Researcher: The target is a DUF5667 domain-containing protein from Anaerolineae.

Target sequence: MRHVIRYCWVAVMLVVGACASEGGTPLPPLTVSPPPTPNFTGDCASSRDLADWLQYSTFYVTDFARVMSEAAAKGKGDMYKDVILMGRMRADYGGIAAPDCAEAAHTLLVNAMSEAVSNFQAYINGEADSLGNTVAQVLGQLDEVSAIQTDLNTRLENQLQQQQTGS

Starting minibinder: MDKDKLKVIVIKFMIIFKFGNLKIMKKAAKILKELDDVDDDDVKKIYKKLKKLVKKAVKKYGSKNAKKILKLLKKLD

In silico complex, binder last:
Amino acid sequence: MRHVIRYCWVAVMLVVGACASEGGTPLPPLTVSPPPTPNFTGDCASSRDLADWLQYSTFYVTDFARVMSEAAAKGKGDMYKDVILMGRMRADYGGIAAPDCAEAAHTLLVNAMSEAVSNFQAYINGEADSLGNTVAQVLGQLDEVSAIQTDLNTRLENQLQQQQTGS
Amino acid sequence: MDKDKLKVIVIKFMIIFKFGNLKIMKKAAKILKELDDVDDDDVKKIYKKLKKLVKKAVKKYGSKNAKKILKLLKKLD
């Protein structure tokens, strides 16, 4: 299941990436520098890996929601660079291997970003009439990611306490 | 002051501030990066920086979630 899901995800990313980058236009600069791409080994018992993933994913939750919401407030002809940036953010985040305990949150975040990018592209192309349902649905998914991240941060706190007191 | 515990609190603040002001989130992300490289002697400086940022979030946005983080910071010191 994981390899099939990632393979399908990569195929979707390649299609979107080709559309986003085909014009040769430089991507607009990000307004917030993301944290360095983590080198996750997949072990949630590693407090460093879990903390680094929480930091990395939380940046994308926050900044993707902001970019998407700001883009949705623009006219159809004014959002092309924003949709390219959204696609870049999804591709960058979707390319990581999350820690095993974070797999559900990672998948939900990637799916939310992919849905947003696809629907915004459809809207720009005249294939969809509005973005209101898309924005509301994606923000709800990002809130669910945040709820899982909160639970994982509690796990991190417990792990750090146990490591200090004689794990 | 334990920088791992402070890192956990910064991450919690970022998660629960709920799509807040971009300027505040940028500063929180920067504080988190500073914690990765800081000497133990300088962790208190970063704590004060975070506390000031969280107080700003409480004052400017009336954030109940930021108030919870401020309580956690006060307990840490």

Modeller: All structures and binding outcomes here are computed predictions, so experiments might show something different.

Researcher: What do the binder mutations I9L and D36N do?

Modeller: They make binding more likely, by the model. In the binder's second helix, D36 sits near the target's D52, putting negative charges side by side. Neutral N36 removes that repulsion and hydrogen-bonds to target Q55. Position 9 has no lasting target contact before or after, so charge relief is a plausible explanation, though neither mutation is tested alone. This mutant becomes the current lead.

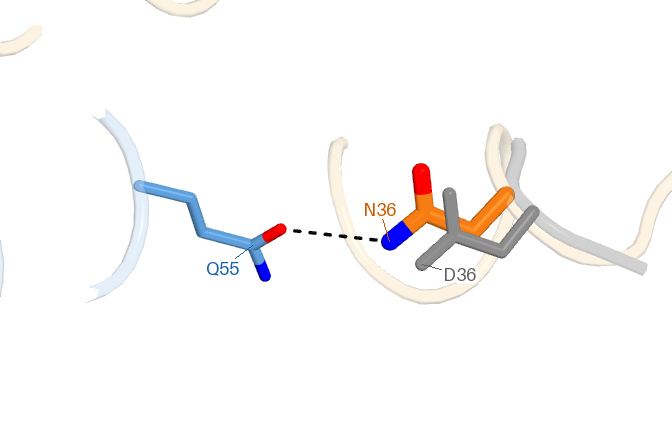
Binder mutation D36N beside target Q55, with the old side chain gray, the new one orange and the target's residues blue. The close-ups each come from a single predicted structure, whose polar contacts are dashed; the text goes by what most predictions agree on, which may be fewer bonds.

Researcher: What about K7D with M14Q?

Modeller: That mutant is far less likely to bind than the current lead, by the model. In the first helix, binder K7 lies near the similarly charged target R48, while M14 rests against target T58. Aspartate might seem a better neighbour for arginine, but the mutant cannot be placed reliably, leaving the cause unclear. Neither mutation is kept.

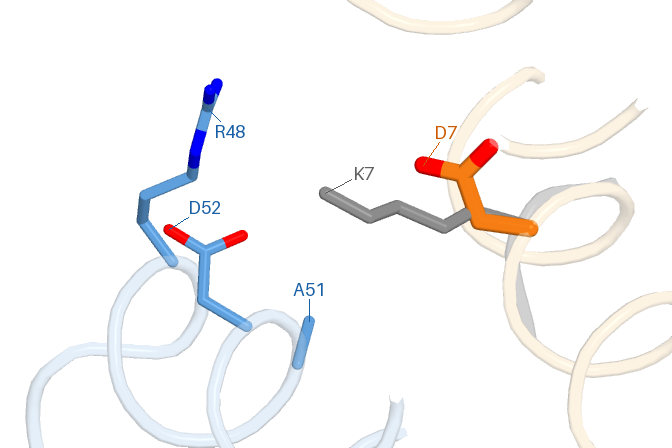
Binder K7D, overlaid on the lead's pose, with target R48, A51 and D52.

Researcher: And K5L with V8G?

Modeller: Predicted binding becomes far less likely, so the lead stays. Binder K5 only grazes target Q164, but V8 nestles against target L156 and E157 and has a backbone hydrogen bond with N153. No dependable complex emerges for the mutant. Glycine removes the side chain and tends to loosen helices, either of which could contribute.

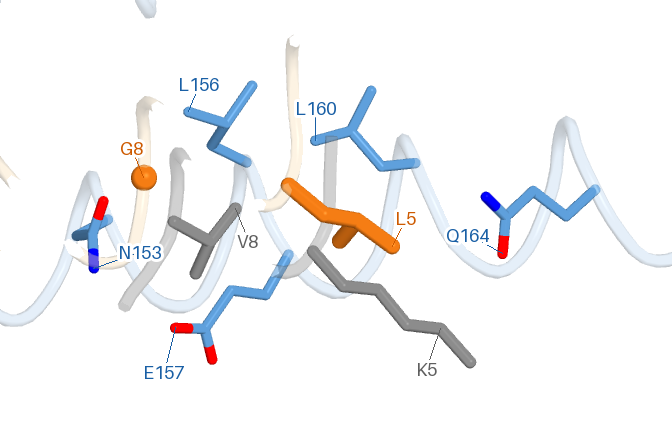
Binder V8G and K5L with target N153, L156, E157, L160 and Q164.

Researcher: How do V8T and N36M fare?

Modeller: The model finds this pair far less likely to bind, and it is dropped. Threonine resembles valine in shape but would bring a hydroxyl toward the target's greasy L156, while methionine cannot reproduce the amide's hydrogen bond to target Q55. Both are possible costs, but the mutant's placement is too uncertain to tell.

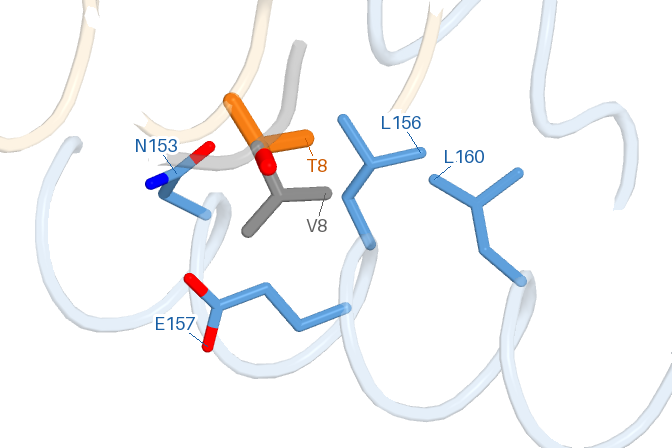
Binder V8T near target N153, L156, E157 and L160.

Researcher: What happens with I15Y and L22Q?

Modeller: Binding is far less likely in the prediction, and the lead is unchanged. Binder I15 fits against target S146 and Q149, and L22 lies along target R66. Tyrosine may be too bulky for isoleucine's place, although there is no trustworthy bound structure to confirm it.

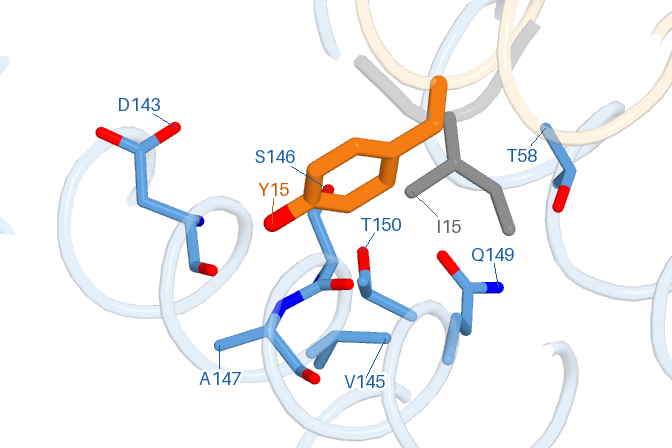
Binder I15Y, overlaid on the lead's pose, with target residues including S146, Q149 and T150.

Researcher: What about F19E with L22D?

Modeller: By the model, this mutant is about as likely to bind as the current lead, which stays. In the binder's loop, F19 covers a hydrophobic patch of target V61, A65, L139 and L142, whereas E19 finds no stable partner. D22 still lies against target R66, whose charge it complements. The binder also shifts, and its K18 gains a hydrogen bond to target S146. These changes may offset losing the ring.

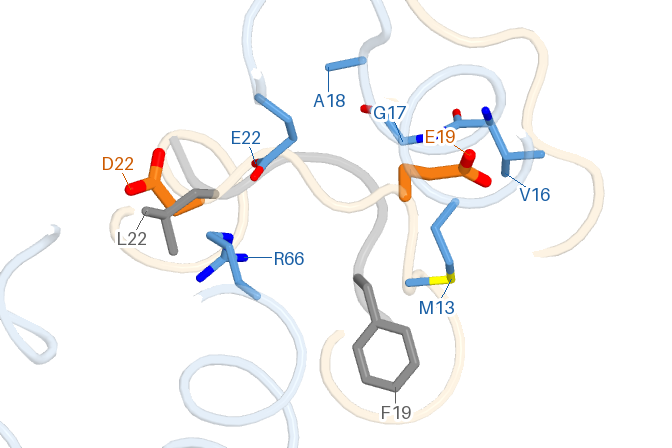
Binder F19E and L22D, with the old binder overlaid on the new pose, and target residues including M13, V16, E22 and R66.

Researcher: And I15E with K33N?

Modeller: This mutant is predicted to be far less likely to bind and is set aside. Binder K33 only brushes target S33 and Q55, so suspicion falls on position 15, where partly burying a charge against target S146 and Q149 could be costly. The new contacts cannot be resolved.

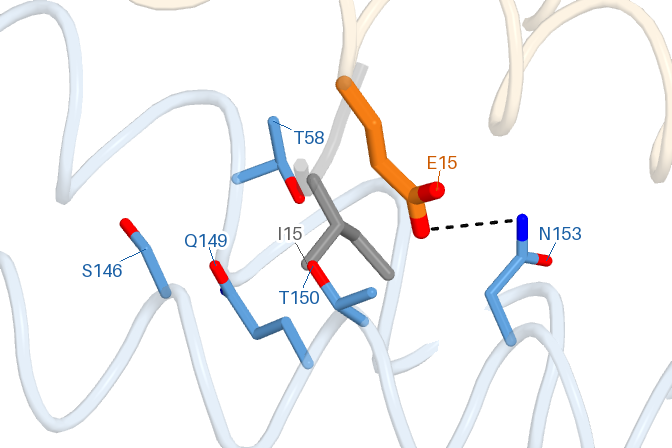
Binder I15E among target T58, S146, Q149, T150 and N153.

Researcher: What do I15Q and L32Q give?

Modeller: A design less likely to bind, by the model, so the lead holds. Polar amides replace the hydrophobic side chains that meet target S146 and Q149 from position 15, and target Q55 from position 32. The mutant has no convincing placement. Even polar target residues offer carbon surfaces, which may suit the original side chains better.

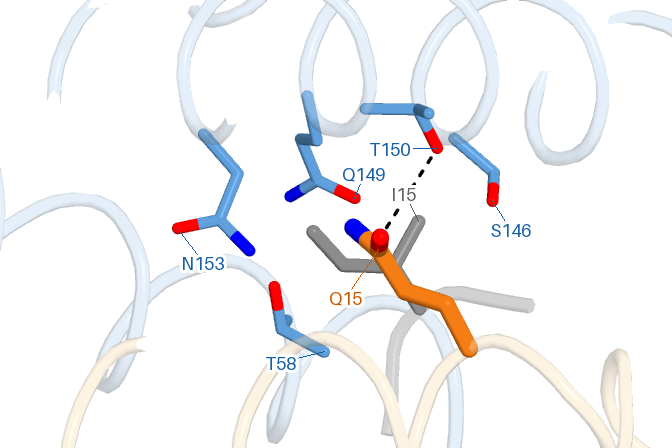
Binder I15Q with target T58, S146, Q149, T150 and N153.

Researcher: How about I15A with F19Y?

Modeller: Modelled binding is far less likely, and neither is retained. Alanine would leave space beside target S146 and Q149, while tyrosine adds a hydroxyl near the target's hydrophobic patch around V61 and L142. No clear binding arrangement emerges. Every replacement of binder I15 accompanies a decline, suggesting that its shape matters, though each comes with another mutation.

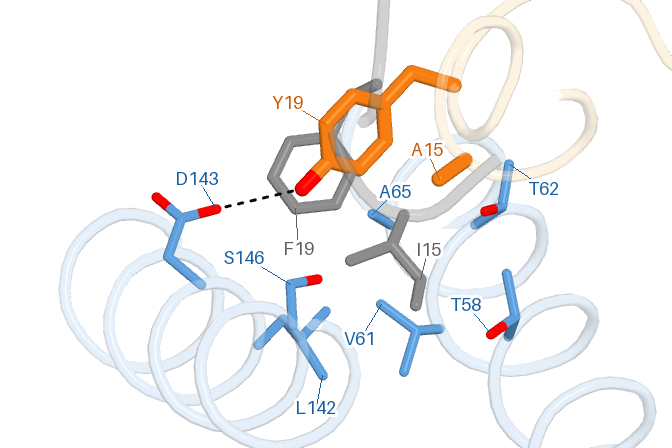
Binder F19Y and I15A with target residues including V61, A65, L142 and S146.

Researcher: What happens with K12R and L32Y?

Modeller: The model makes this mutant more likely to bind. Binder L32 leans on target Q55; Y32 keeps that contact, extends across target A51 and D52, and hydrogen-bonds to their backbone and to the D52 side chain. The binder shifts, moving its M14 from target T58 to Q55 and giving its K18 a backbone hydrogen bond with target T62. Position 12 only skims target N153 either way, so tyrosine's ring and hydroxyl are the likelier cause. Both mutations enter the current lead.

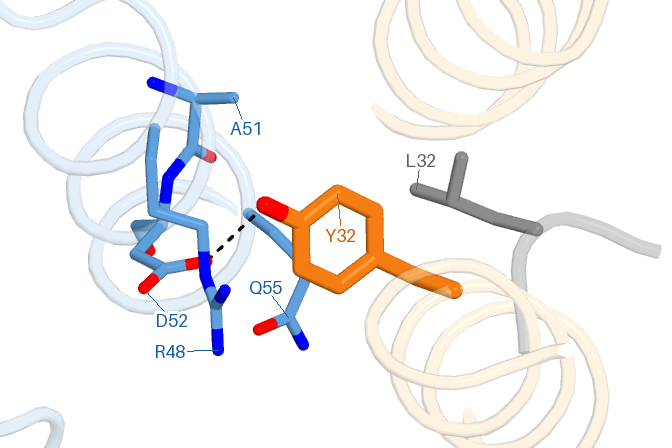
Binder L32Y beside target R48, A51, D52 and Q55.

Researcher: And R12E with K18L?

Modeller: Together they leave binding far less likely, by the model, and are discarded. Binder K18 has a salt bridge to target D143 and contacts T62 and S146; L18 instead rests on target V61 and T62 as the binder shifts. E12, like R12, hardly meets target N153. Reversing that charge or losing the backbone hydrogen bond to target T62 might matter, but the contacts do not settle it.

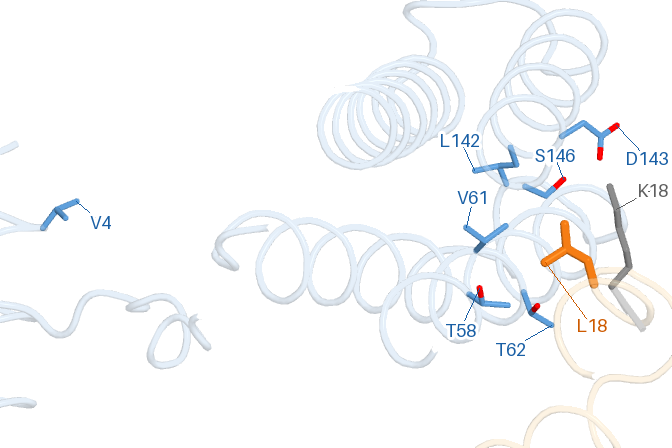
Binder K18L with target residues including V61, T62, D143 and S146.

Researcher: How do V8R and M25L fare?

Modeller: They are far less likely to give a binder, according to the model, so the lead stands. Long, charged arginine may not fit where compact valine meets target L156 and E157. Branched leucine could also disturb the contact between binder M25 and target T62. The prediction offers no reliable arrangement to distinguish these.

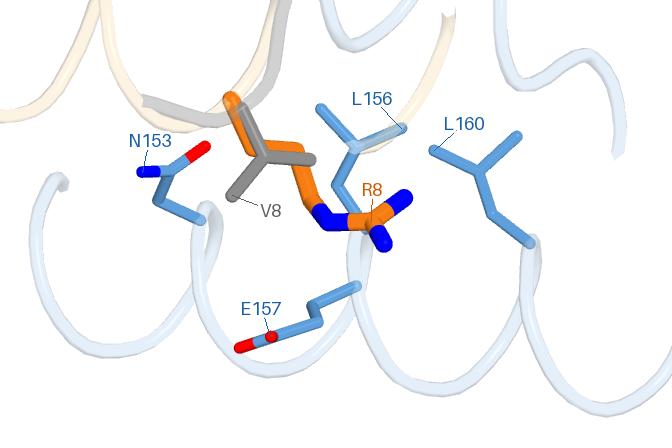
Binder V8R, overlaid on the lead's pose, with target N153, L156, E157 and L160.

Researcher: What about V8T with L22S?

Modeller: The predicted chance of binding is far lower, and the pair is rejected. Binder T8 still touches target L156 but loses E157 and the backbone hydrogen bond with N153. Short S22 gives up leucine's contact with target R66, and the shifted binder loses the bond between its K18 and target T62. Both mutants containing V8T fare badly, which suggests that matching valine's shape is insufficient.

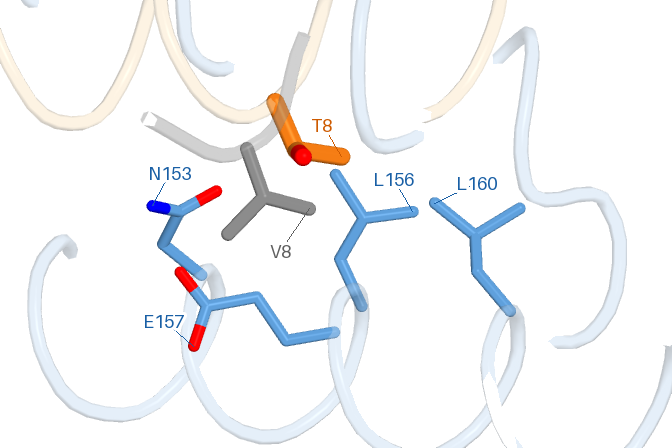
Binder V8T beside target N153, L156, E157 and L160.

Researcher: And L22T with Y32K?

Modeller: This one is far less likely to bind, by the model, and the lead remains. Binder T22 trades leucine's packing for a hydrogen bond to target R66. K32 still touches target A51 and Q55 and forms a salt bridge with D52, but tyrosine's hydrogen bonds to the target backbone disappear. A charge pair may be a poor substitute for that ring and hydroxyl.

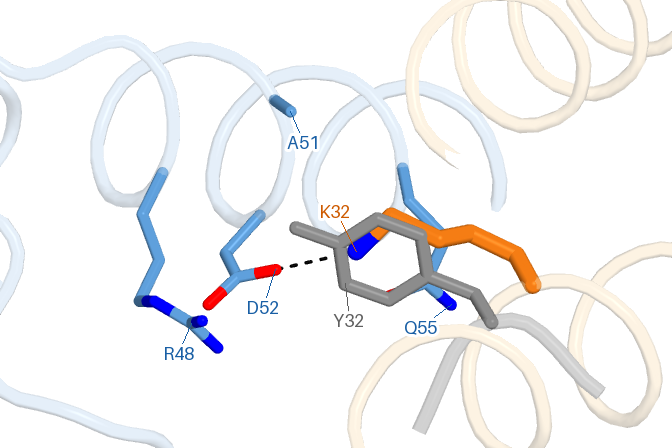
Binder Y32K with target R48, A51, D52 and Q55.

Researcher: What do A29S and N36Y do?

Modeller: They make predicted binding less likely and are not carried forward. Binder A29 scarcely reaches target Q55 and F59, whereas S29 hydrogen-bonds to the former and presses against the latter. Y36 stays against target R48 and hydrogen-bonds to it, giving up the bond N36 now makes with target D52. That exchange may hurt, but the contacts do not clearly explain the decline.

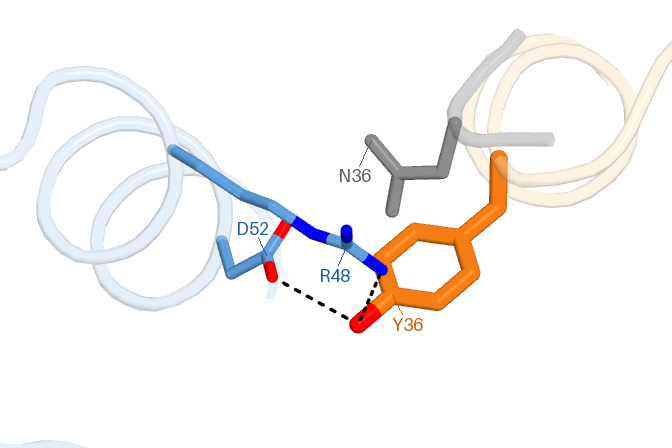
Binder N36Y near target R48 and D52.

Researcher: How about G20V with Y32V?

Modeller: By the model, binding is far less likely, so the lead is kept. Binder V32 retains only the contact with target Q55, losing tyrosine's packing and hydrogen bonds at A51 and D52. In the binder's loop, G20 grazes target W9 and V20 has no consistent partner. Losing tyrosine probably matters, though replacing a flexible glycine could also strain the loop.

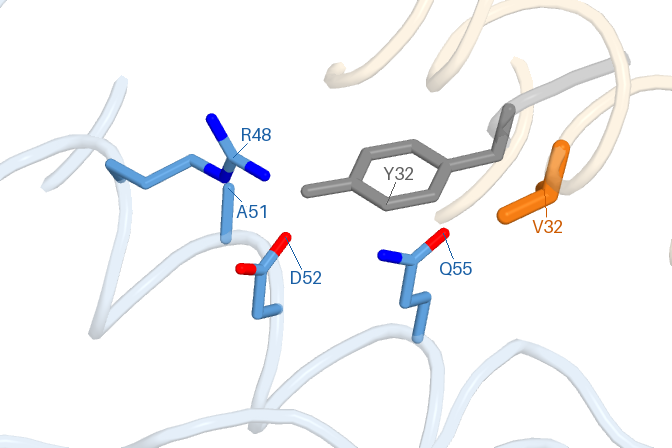
Binder Y32V beside target R48, A51, D52 and Q55.

Researcher: What happens with K18T and L72K?

Modeller: This mutant is more likely to bind, by the model, and becomes the current lead. Binder T18 gives up lysine's salt bridge to target D143, keeps the backbone hydrogen bond with T62 and settles against V61. Binder F19 gains contact with target L142 and D143, and binder M25 with target T58. In the fourth helix, K72 just reaches target E157, where L72 had no lasting contact. A snugger loop or favorable charge could help; their contributions cannot be separated.

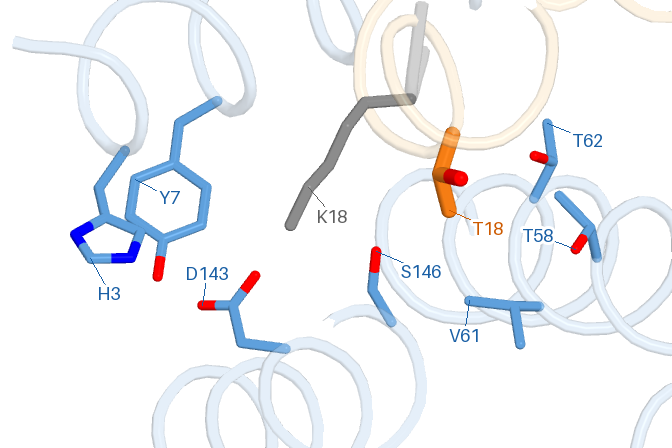
Binder K18T with target residues including T58, V61, T62, D143 and S146.

Researcher: Which design is best overall?

Modeller: The one carrying I9L, K12R, K18T, L32Y, D36N and L72K. It is predicted to be far more likely to bind than the starting design, with a confidently modelled interface.

Final sequence: MDKDKLKVLVIRFMIIFTFGNLKIMKKAAKIYKELNDVDDDDVKKIYKKLKKLVKKAVKKYGSKNAKKILKKLKKLD

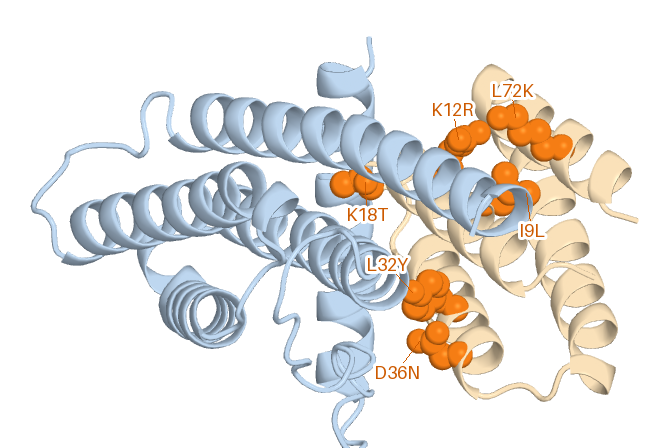
The whole final complex, with the target pale blue, the binder pale orange and side chains that differ from the start as orange spheres.

Researcher: What does this target want from a binder?

Modeller: The predictions favor two helices and their connecting loop, combining hydrophobic packing with well-placed hydrogen bonds. Because mutations come in pairs, individual preferences are inferences. On the binder's first helix, they favor valine at 8 against target L156 and E157, and isoleucine at 15 against target Q149. Binder I11, never varied, adds packing, and R12 ends up in a salt bridge with target E157.

On the second helix, they favor tyrosine at 32, reaching the target backbone at A51 and D52, and neutral asparagine at 36 beside target D52. In the loop, threonine at 18 suits target V61 and T62, and the salt bridge to D143 appears dispensable. Binder F19 and L22 contribute contacts, yet can turn acidic together with little predicted change.

The predictions argue against glycine, polar or charged residues at binder position 8, against shrinking, enlarging or adding polarity at 15, against losing the tyrosine at 32, and against an acid at 36. An added hydrogen bond or salt bridge does not by itself make predicted binding more likely.